Designing an antibody Fv against a PqqD family protein

The target is a PqqD family protein from Rhodospirillales.

Target sequence: MPLKQSYTRRQGITEREIDDVIFLVNPDTDALYHLNPVGAALWRLLKDRTNGKEAADLICKAFPDADPTTVKTDIVKLMAEFFDHQLITIAEE

Starting Fv, numbered sequentially along each chain: VH: QVQLLESGAVLARPGTSVKISCKASGFIFTDYDFHWVKQRPGQGLEWIGGNRLYDGSTMYDPKFQGRVTITADTSTSTVFMELSSLRSEDTAVYYCARAVGRLNFYWGQGTLVTVSS VL: DIQMTQSPSSLSASVGDRVTITCKASQDIDNYLSWYQQKPEKAPKSLIYYAVILEDGVPSRFSGSGSGTDYTLTISSLQPEDFATYYCLQSDEDPLTFGGGTKVEIK

The predicted pose of the binder on its target:
Amino acid sequence: MPLKQSYTRRQGITEREIDDVIFLVNPDTDALYHLNPVGAALWRLLKDRTNGKEAADLICKAFPDADPTTVKTDIVKLMAEFFDHQLITIAEE
Amino acid sequence: QVQLLESGAVLARPGTSVKISCKASGFIFTDYDFHWVKQRPGQGLEWIGGNRLYDGSTMYDPKFQGRVTITADTSTSTVFMELSSLRSEDTAVYYCARAVGRLNFYWGQGTLVTVSS
Amino acid sequence: DIQMTQSPSSLSASVGDRVTITCKASQDIDNYLSWYQQKPEKAPKSLIYYAVILEDGVPSRFSGSGSGTDYTLTISSLQPEDFATYYCLQSDEDPLTFGGGTKVEIK
């Protein structure tokens, strides 16, 4: 379902860059969430709404050496983690 | 901390109805889908139905269609399941579960419903 | 409805054994499969979702594999706390359907 459901960033999430590493900060939890390169790309796509299938397709184009099955799995895991950390919400169609 | 707290055990007579609850805390209630799962003594797991709070849809397994009603109260962060026309084979533990897009179920502790004459 | 055929229905094993449990779906479910562990009189616990993703806090001796219709849960070196019943769940289409379960018992 995460591959077909559209999501977008939750309001109020801030980005911090420390030594070229991007962290997300949820002001309601004060937790820092570190983004790896795929996570940073996904987070960028979430500025406008996206679904997991669309995001995987675009990220595969940006990382042509990556295995598409691995990218798809990573996107599902990242969406779940973003949801668990209250960083994203379901987007209205 | 994520918690799903189900209501207490129920003893019911055949032909009556039971309504059990599942109170959620520790997460944004309306962002998730919720599911009810039946397990008869010594038996496997059987999906009853679910409610996707973010779009208001409810779905049921055809085996329970017409006897089960799943509802939610966002003001109390509580999901309910009502099962009518109870039979002895409805004696089971009923679990509520939270999921992200039907993945990675987080389970409540279960509610025992006993149907006896 | 998607039928999930889980095998074996039970097995006996010793601590340290490699254990494999399989689920076969009646149609392609595109990795919308999860694995749960249940101990007697307890609620099920999530182990793996999307066929291959290990839940946080689950020991690395657990792994999931497969695609399409055929999926496998592997315990690389069985531990005393792993004696339980295991279930797969497909979540590709309604109604969601569980496998019949695999009871792992001490030999």
């Amino acid at each position: 379902m995460p591959l077909k459901q559209s999501y977008t960033r939750r309001q109020g999430i801030t980005e911090r860059e420390i030594d070229d590493v991007i962290f997300l900060v949820n002001p309601d939890t004060d937790a820092l969430y570190h983004l790896n390169p795929v996570g940073a790309a996904l987070w960028r796509l979430l500025k406008d709404r996206t679904n997991g299938k669309e995001a995987a397709d675009l990220i595969c184009k940006a990382f042509p050496d990556a295995d598409p099955t691995t990218v798809k799995t990573d996107i599902v895991k990242l969406m779940a983690e973003f949801f668990d950390h209250q960083l994203i919400t379901i987007a209205e169609e | 901390q994520v918690q799903l707290l189900e209501s207490g055990a129920v003893l019911a007579r055949p032909g009556t109805s039971v309504k059990i609850s599942c109170k959620a805390s520790g997460f944004i209630f309306t962002d998730y889908d919720f599911h009810w799962v039946k397990q008869r003594p010594g038996q496997g797991l059987e999906w009853i139905g679910g409610n996707r709070l973010y779009d208001g849809s409810t779905m049921y397994d055809p085996k329970f269609q017409g006897r089960v009603t799943i509802t939610a109260d966002t003001s109390t962060s509580t999901v309910f399941m009502e099962l009518s026309s109870l039979r002895s084979e409805d004696t089971a533990v009923y679990y509520c579960a939270r999921a992200v897009g039907r993945l990675n179920f987080y389970w409540g502790q279960g509610t025992l419903v006993t149907v006896s004459s | 409805d998607i039928q999930m055929t889980q095998s074996p229905s039970s097995l006996s094993a010793s601590v340290g054994d490699r254990v494999t449990i399989t689920c076969k779906a009646s149609q392609d479910i595109d990795n919308y499969l999860s694995w749960y562990q249940q101990k007697p009189e307890k609620a099920p616990k999530s182990l793996i979702y999307y066929a291959v993703i290990l839940e946080d806090g689950v020991p690395s001796r657990f792994s999931g594999s497969g695609s399409g219709t055929d999926y496998t849960l592997t315990i690389s070196s069985l531990q005393p706390e792993d004696f339980a019943t295991y279930y797969c769940l497909q979540s590709d289409e309604d109604p969601l359907t569980f496998g019949g379960g695999t009871k792992v018992e001490i030999k």

Every structure and outcome here reflects a computed view of the interface, and none comes from a laboratory measurement.

With the starting Fv as the template, what does VH Y54->L do? The tyrosine, in CDR-H2, rests against target I90, and leucine is hydrophobic but has no ring.

Result: The variant ranks worse and is set aside. The prediction cannot place it reliably on the target, so any advantage of the ring's broader surface remains a guess.

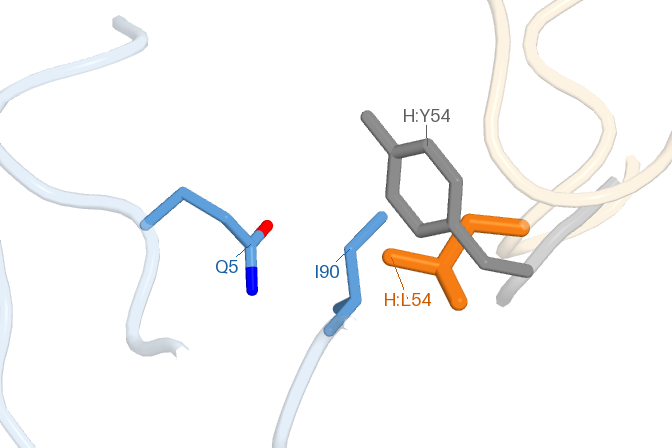
VH Y54->L near target Q5 and I90, with the old side chain in gray, the new one in orange and target residues in blue. Only one of the repeated predictions is pictured each time, with dashes for its possible hydrogen bonds; only those that persist from model to model count as bonds in the text.

What about reversing a charge with VH D31->R? This CDR-H1 aspartate forms a salt bridge with target R10 and lies against target F83.

Result: The calculation strongly disfavors it, and no dependable binding arrangement emerges. The likely reason is that an attraction to target R10 becomes a repulsion between positive charges.

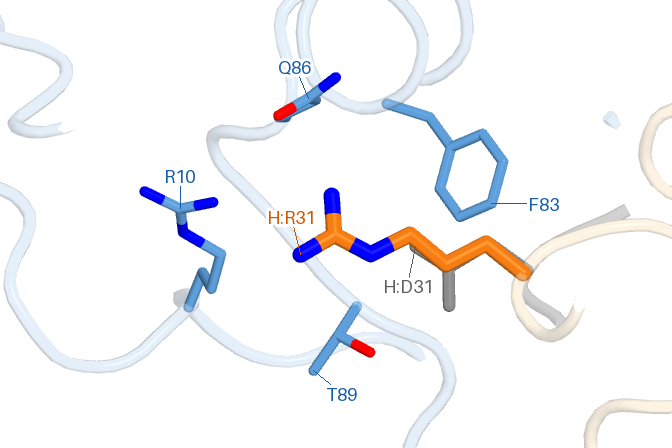
VH D31->R beside target R10, F83, Q86 and T89.

How does VH I28->L + VL Y50->Q compare with the template? VH I28 touches target Q86, while VL Y50, in CDR-L2, covers target L3 and V76.

Result: This variant comes out far behind in the prediction, with its placement uncertain. Polar glutamine may be a poor cover for hydrophobic side chains, but either edit could be responsible.

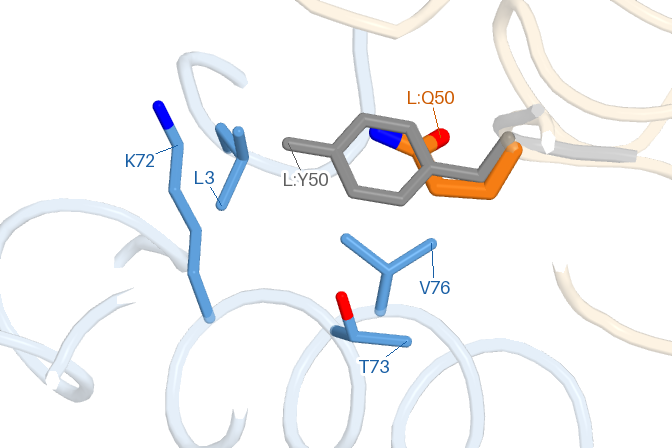
VL Y50->Q near target L3, K72, T73 and V76, with the variant overlaid on the template's pose.

What follows from VH D31->N + VL Y50->L? Asparagine keeps the shape of the aspartate paired with target R10 but is neutral, and leucine offers target L3 and V76 an aliphatic partner in place of a ring.

Result: Predicted binding is greatly reduced, and the modelled complex is too uncertain to read. Losing the charge pair is a plausible cause, though it cannot be separated from losing the ring.

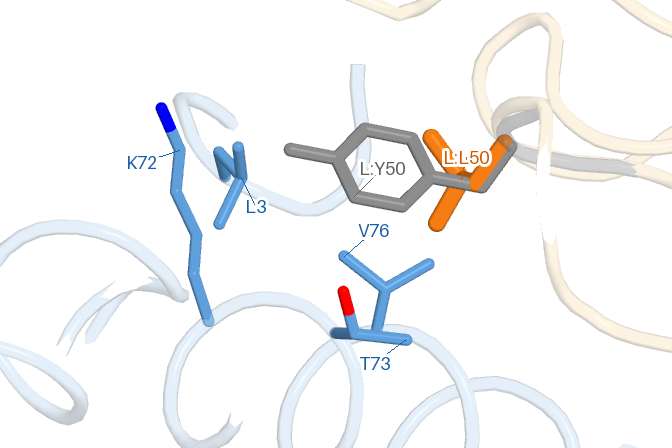
VL Y50->L, superimposed on the template's pose, with target L3, K72, T73 and V76.

What happens when CDR-H3 gains a side chain through VH G101->I? The glycine only grazes target M1 and P2.

Result: The modelled interaction gets stronger, and this variant becomes the template. VH I101 reaches target P2, Y7, M79, A80 and F83, although VL Y50 loses touch with target L3. Isoleucine probably covers a largely hydrophobic surface that glycine leaves open.

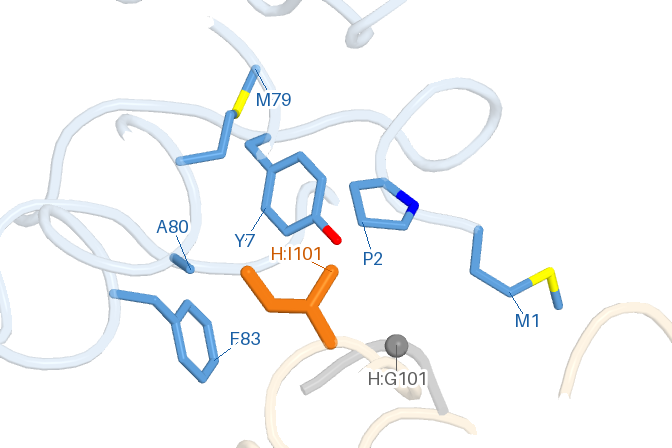
VH G101->I among target M1, P2, Y7, M79, A80 and F83.

How does the new template respond to VL Y32->L + VL Y50->V? VL Y32, in CDR-L1, lies on target M1 and P2, and VL Y50 on target V76. Both replacements are smaller and aliphatic.

Result: The variant ranks far worse and has no trustworthy placement. The shorter side chains may fail to span the gap to the target, but the share due to each edit is unknown.

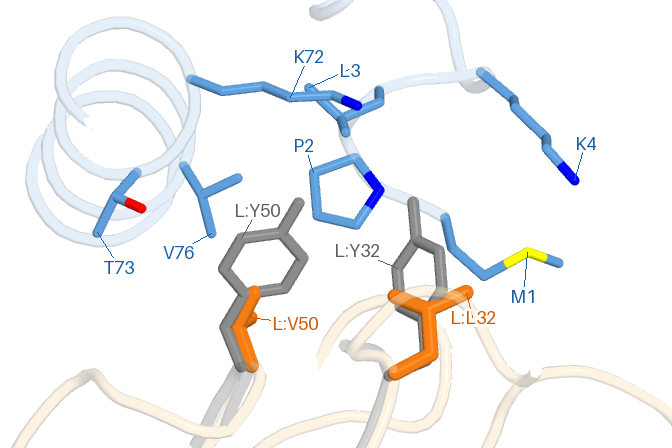
VL Y32->L + VL Y50->V, overlaid on the template's pose, near target M1, P2, L3, K4, K72, T73 and V76.

What of VH Y32->F + VL I53->V, which removes a hydroxyl and a methyl group? VH Y32 meets target F83, and VL I53 sits against T73, V76 and K77 on a target helix.

Result: The pair is heavily disfavored by the calculation, which settles on no reliable complex. Valine may fit the helix less snugly, but there are no contacts to explain so large a drop.

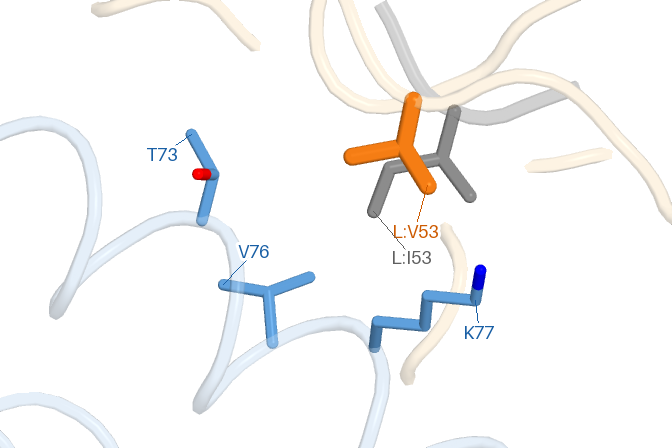
VL I53->V facing target T73, V76 and K77.

Where does VH V100->F + VH R102->T land? In CDR-H3, the valine contacts target F83, while the arginine just brushes target M1.

Result: It comes out ahead in the prediction, and both edits enter the template. VH F100 contacts target Y7, M79, A80 and F83, while VH I101 gives up target M79 and F83 and picks up target M1 and Q5. VH T102 makes no consistent contact. The larger ring plausibly fills the hydrophobic patch better, though removing arginine may also contribute.

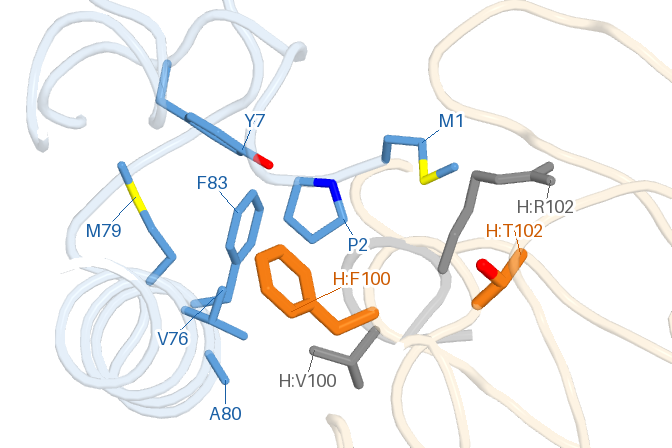
VH V100->F + VH R102->T with target M1, P2, Y7, V76, M79, A80 and F83.

What is the effect of VH D31->T? The aspartate now donates or accepts a hydrogen bond at target T89, besides pairing with target R10 and touching target F83. Threonine can form hydrogen bonds but carries no charge.

Result: The modelled interaction gets much weaker, and the Fv's position becomes uncertain. Because this edit stands alone, it suggests more directly that a neutral polar group cannot replace the acid facing target R10.

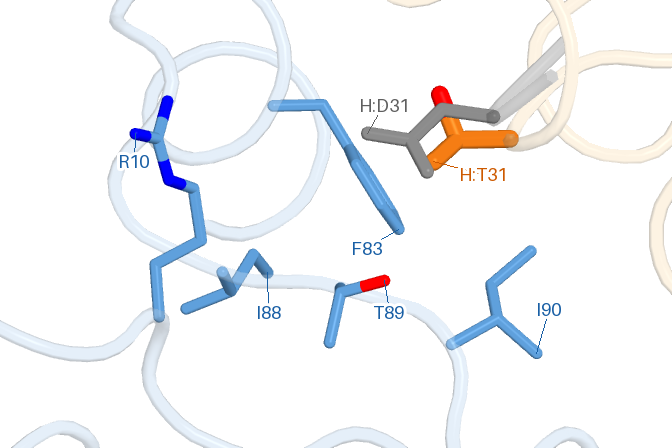
VH D31->T beside target R10, F83, I88, T89 and I90.

How does VH Y32->F fare by itself? In this template the tyrosine makes only glancing contact with target F83 and D84.

Result: Predicted binding is reduced, so tyrosine stays. The phenylalanine settles against target F83, but neighboring VH D31 loses its hydrogen bond to target T89. Removing the hydroxyl may shift how CDR-H1 sits, at a cost the added packing does not repay.

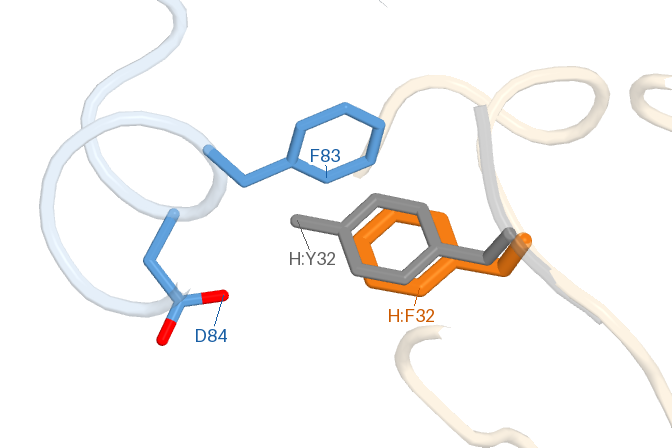
VH Y32->F next to target F83 and D84.

And VH Y54->T, which puts a small, branched side chain where the ring meets target I90?

Result: This one ranks worse than the template. Threonine still reaches target I90, but the hydrogen bond between VH D31 and target T89 disappears. Taken with the leucine variant, this suggests that the site prefers tyrosine's broad surface.

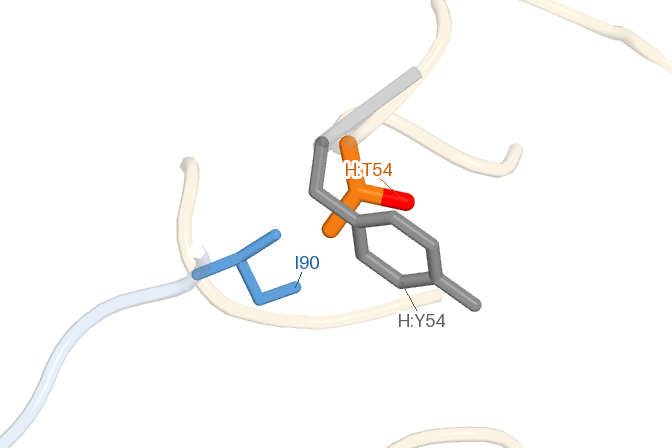
VH Y54->T beside target I90.

What does a charge do in CDR-H3, with VH I101->D? The isoleucine currently touches target M1, P2, Q5, Y7 and I90.

Result: The edit is favored by the calculation and joins the template. VH D101 stays against target P2 and forms hydrogen bonds to target Y7 and the backbone of target L3. VH F100 and VH L103 gain contact with target L3, and VH Y54 with target Q5. Meanwhile VH I28 loses a contact with target R10, and VH D31 its bond to target T89. With VH F100 covering the hydrophobic patch, its neighbor may be more useful satisfying polar groups at the edge.

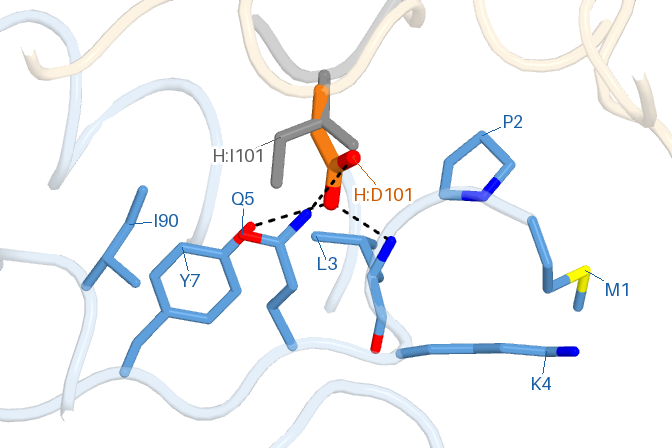
VH I101->D among target M1, P2, L3, K4, Q5, Y7 and I90.

What if VH D101->L follows? Leucine branches much as aspartate does, and it puts hydrocarbon where the acid meets target P2, Y7 and the L3 backbone.

Result: It falls behind in the prediction, and aspartate is kept. Leucine touches target P2, Q5 and Y7, but its side chain cannot form hydrogen bonds. Contacts also lapse between VH Y32 and target F83, VH Y54 and target Q5, and VH F100 and target L3. Polar anchoring seems to serve this site better than either hydrophobic side chain tried.

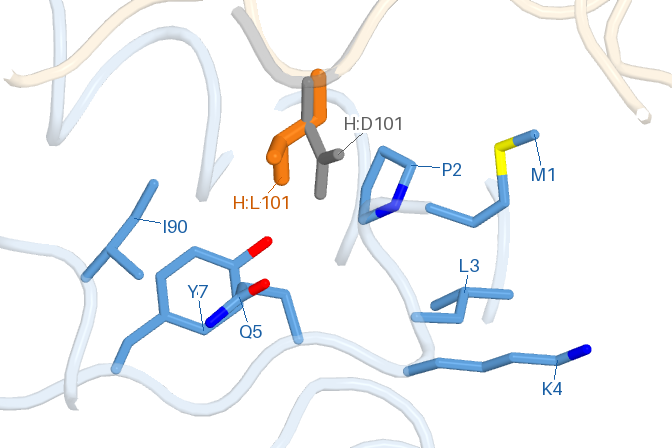
VH D101->L with target M1, P2, L3, K4, Q5, Y7 and I90.

Which way does VH D31->E + VL Y32->V go? The first edit lengthens the acid that meets target R10 and F83. The second replaces a tyrosine that lies on target M1 and P2 and hydrogen bonds to the backbone of that proline.

Result: Predicted binding is improved, and the template takes both edits. VH E31 keeps the salt bridge and the target F83 contact, adding target I90 and a hydrogen bond to target T89. VL V32 retains only target P2, which VL Y50 now also touches, and VL D30 bonds to the backbone of target M1. VH D101 moves against target L3 but loses target P2 and its bond to target Y7, while VH L103 leaves target L3. Glutamate's reach may explain the gain, though neither edit is tested alone.

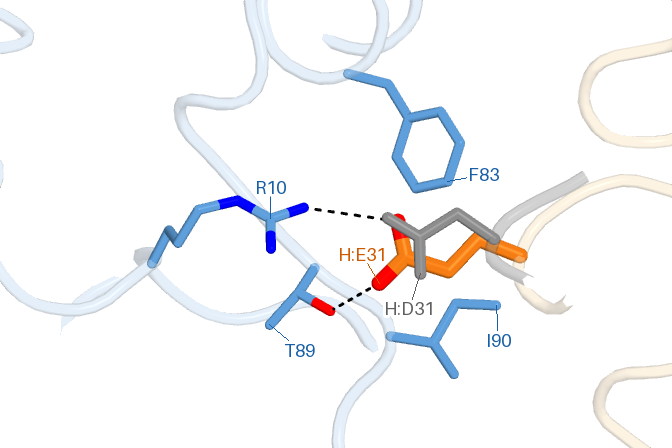
VH D31->E beside target R10, F83, T89 and I90.

What comes of VH Y32->Q + VL Y50->P? VH Y32 leans on target F83, and VL Y50 spans target P2, T73 and V76.

Result: The calculation ranks the pair far worse. Glutamine still meets target F83, and proline keeps target P2 and V76 but not T73. VH D101 trades its bond to the target L3 backbone for one to target Y7, and VL D92 gains a salt bridge with target K4. Lost aromatic surface, or proline's constraint on the loop, may outweigh these additions.

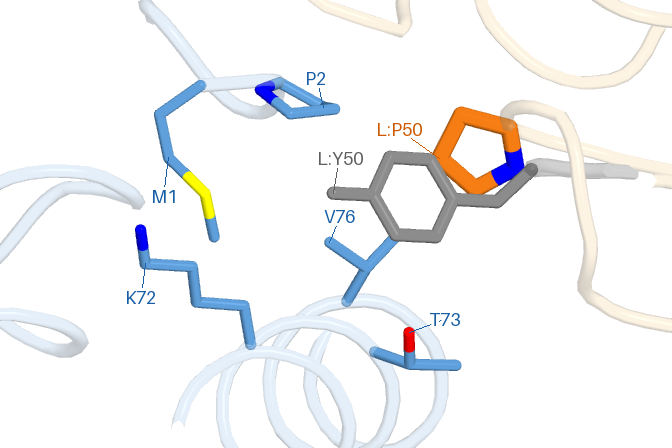
VL Y50->P near target M1, P2, K72, T73 and V76.

How does VH E31->D + VH L103->N compare? The glutamate engages target R10, F83, T89 and I90, and the CDR-H3 leucine rests on target P2.

Result: Predicted binding drops sharply, and the template stands. VH D31 holds target R10 and F83 but not T89 or I90, and VH N103 finds no stable partner. The shorter acid and the lost hydrophobic contact may both contribute.

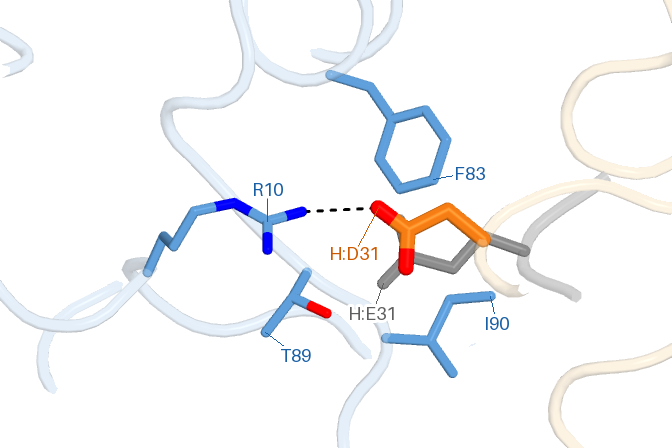
VH E31->D with target R10, F83, T89 and I90.

The best design overall carries VH D31->E + VH V100->F + VH G101->D + VH R102->T + VL Y32->V. It ranks far better than the starting Fv, and its interface is predicted with confidence.

Its sequence: VH: QVQLLESGAVLARPGTSVKISCKASGFIFTEYDFHWVKQRPGQGLEWIGGNRLYDGSTMYDPKFQGRVTITADTSTSTVFMELSSLRSEDTAVYYCARAFDTLNFYWGQGTLVTVSS VL: DIQMTQSPSSLSASVGDRVTITCKASQDIDNVLSWYQQKPEKAPKSLIYYAVILEDGVPSRFSGSGSGTDYTLTISSLQPEDFATYYCLQSDEDPLTFGGGTKVEIK

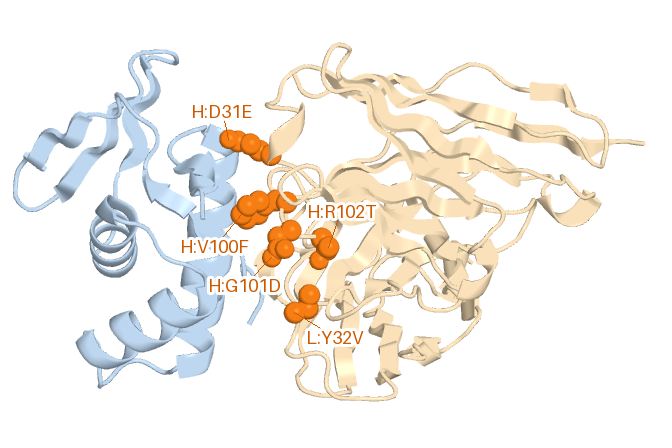
The whole final complex, with the target in pale blue, the binder in pale orange and side chains that differ from the start as orange spheres.

What, then, does this target want from a binder? The predictions favor an acid at VH 31 facing target R10, with glutamate also reaching target T89 and I90. In CDR-H3 they favor a design with phenylalanine at VH 100, over target L3, Y7, M79, A80 and F83, and aspartate at VH 101, accepting a hydrogen bond from the target L3 backbone. Of the retained edits, only that aspartate is tested singly.

Around this center, the predictions favor tyrosines at VH 32 and VH 54, against target F83 and I90 respectively. Paired edits give less direct support for tyrosine at VL 50 and isoleucine at VL 53 along the target helix, and for leucine at VH 103 on target P2. The changes to avoid are a neutral or positive residue at VH 31, a hydrophobic replacement for VH D101, and probably any smaller substitute for VL Y50. A ring appears dispensable at VL 32, where valine is accommodated alongside VH E31.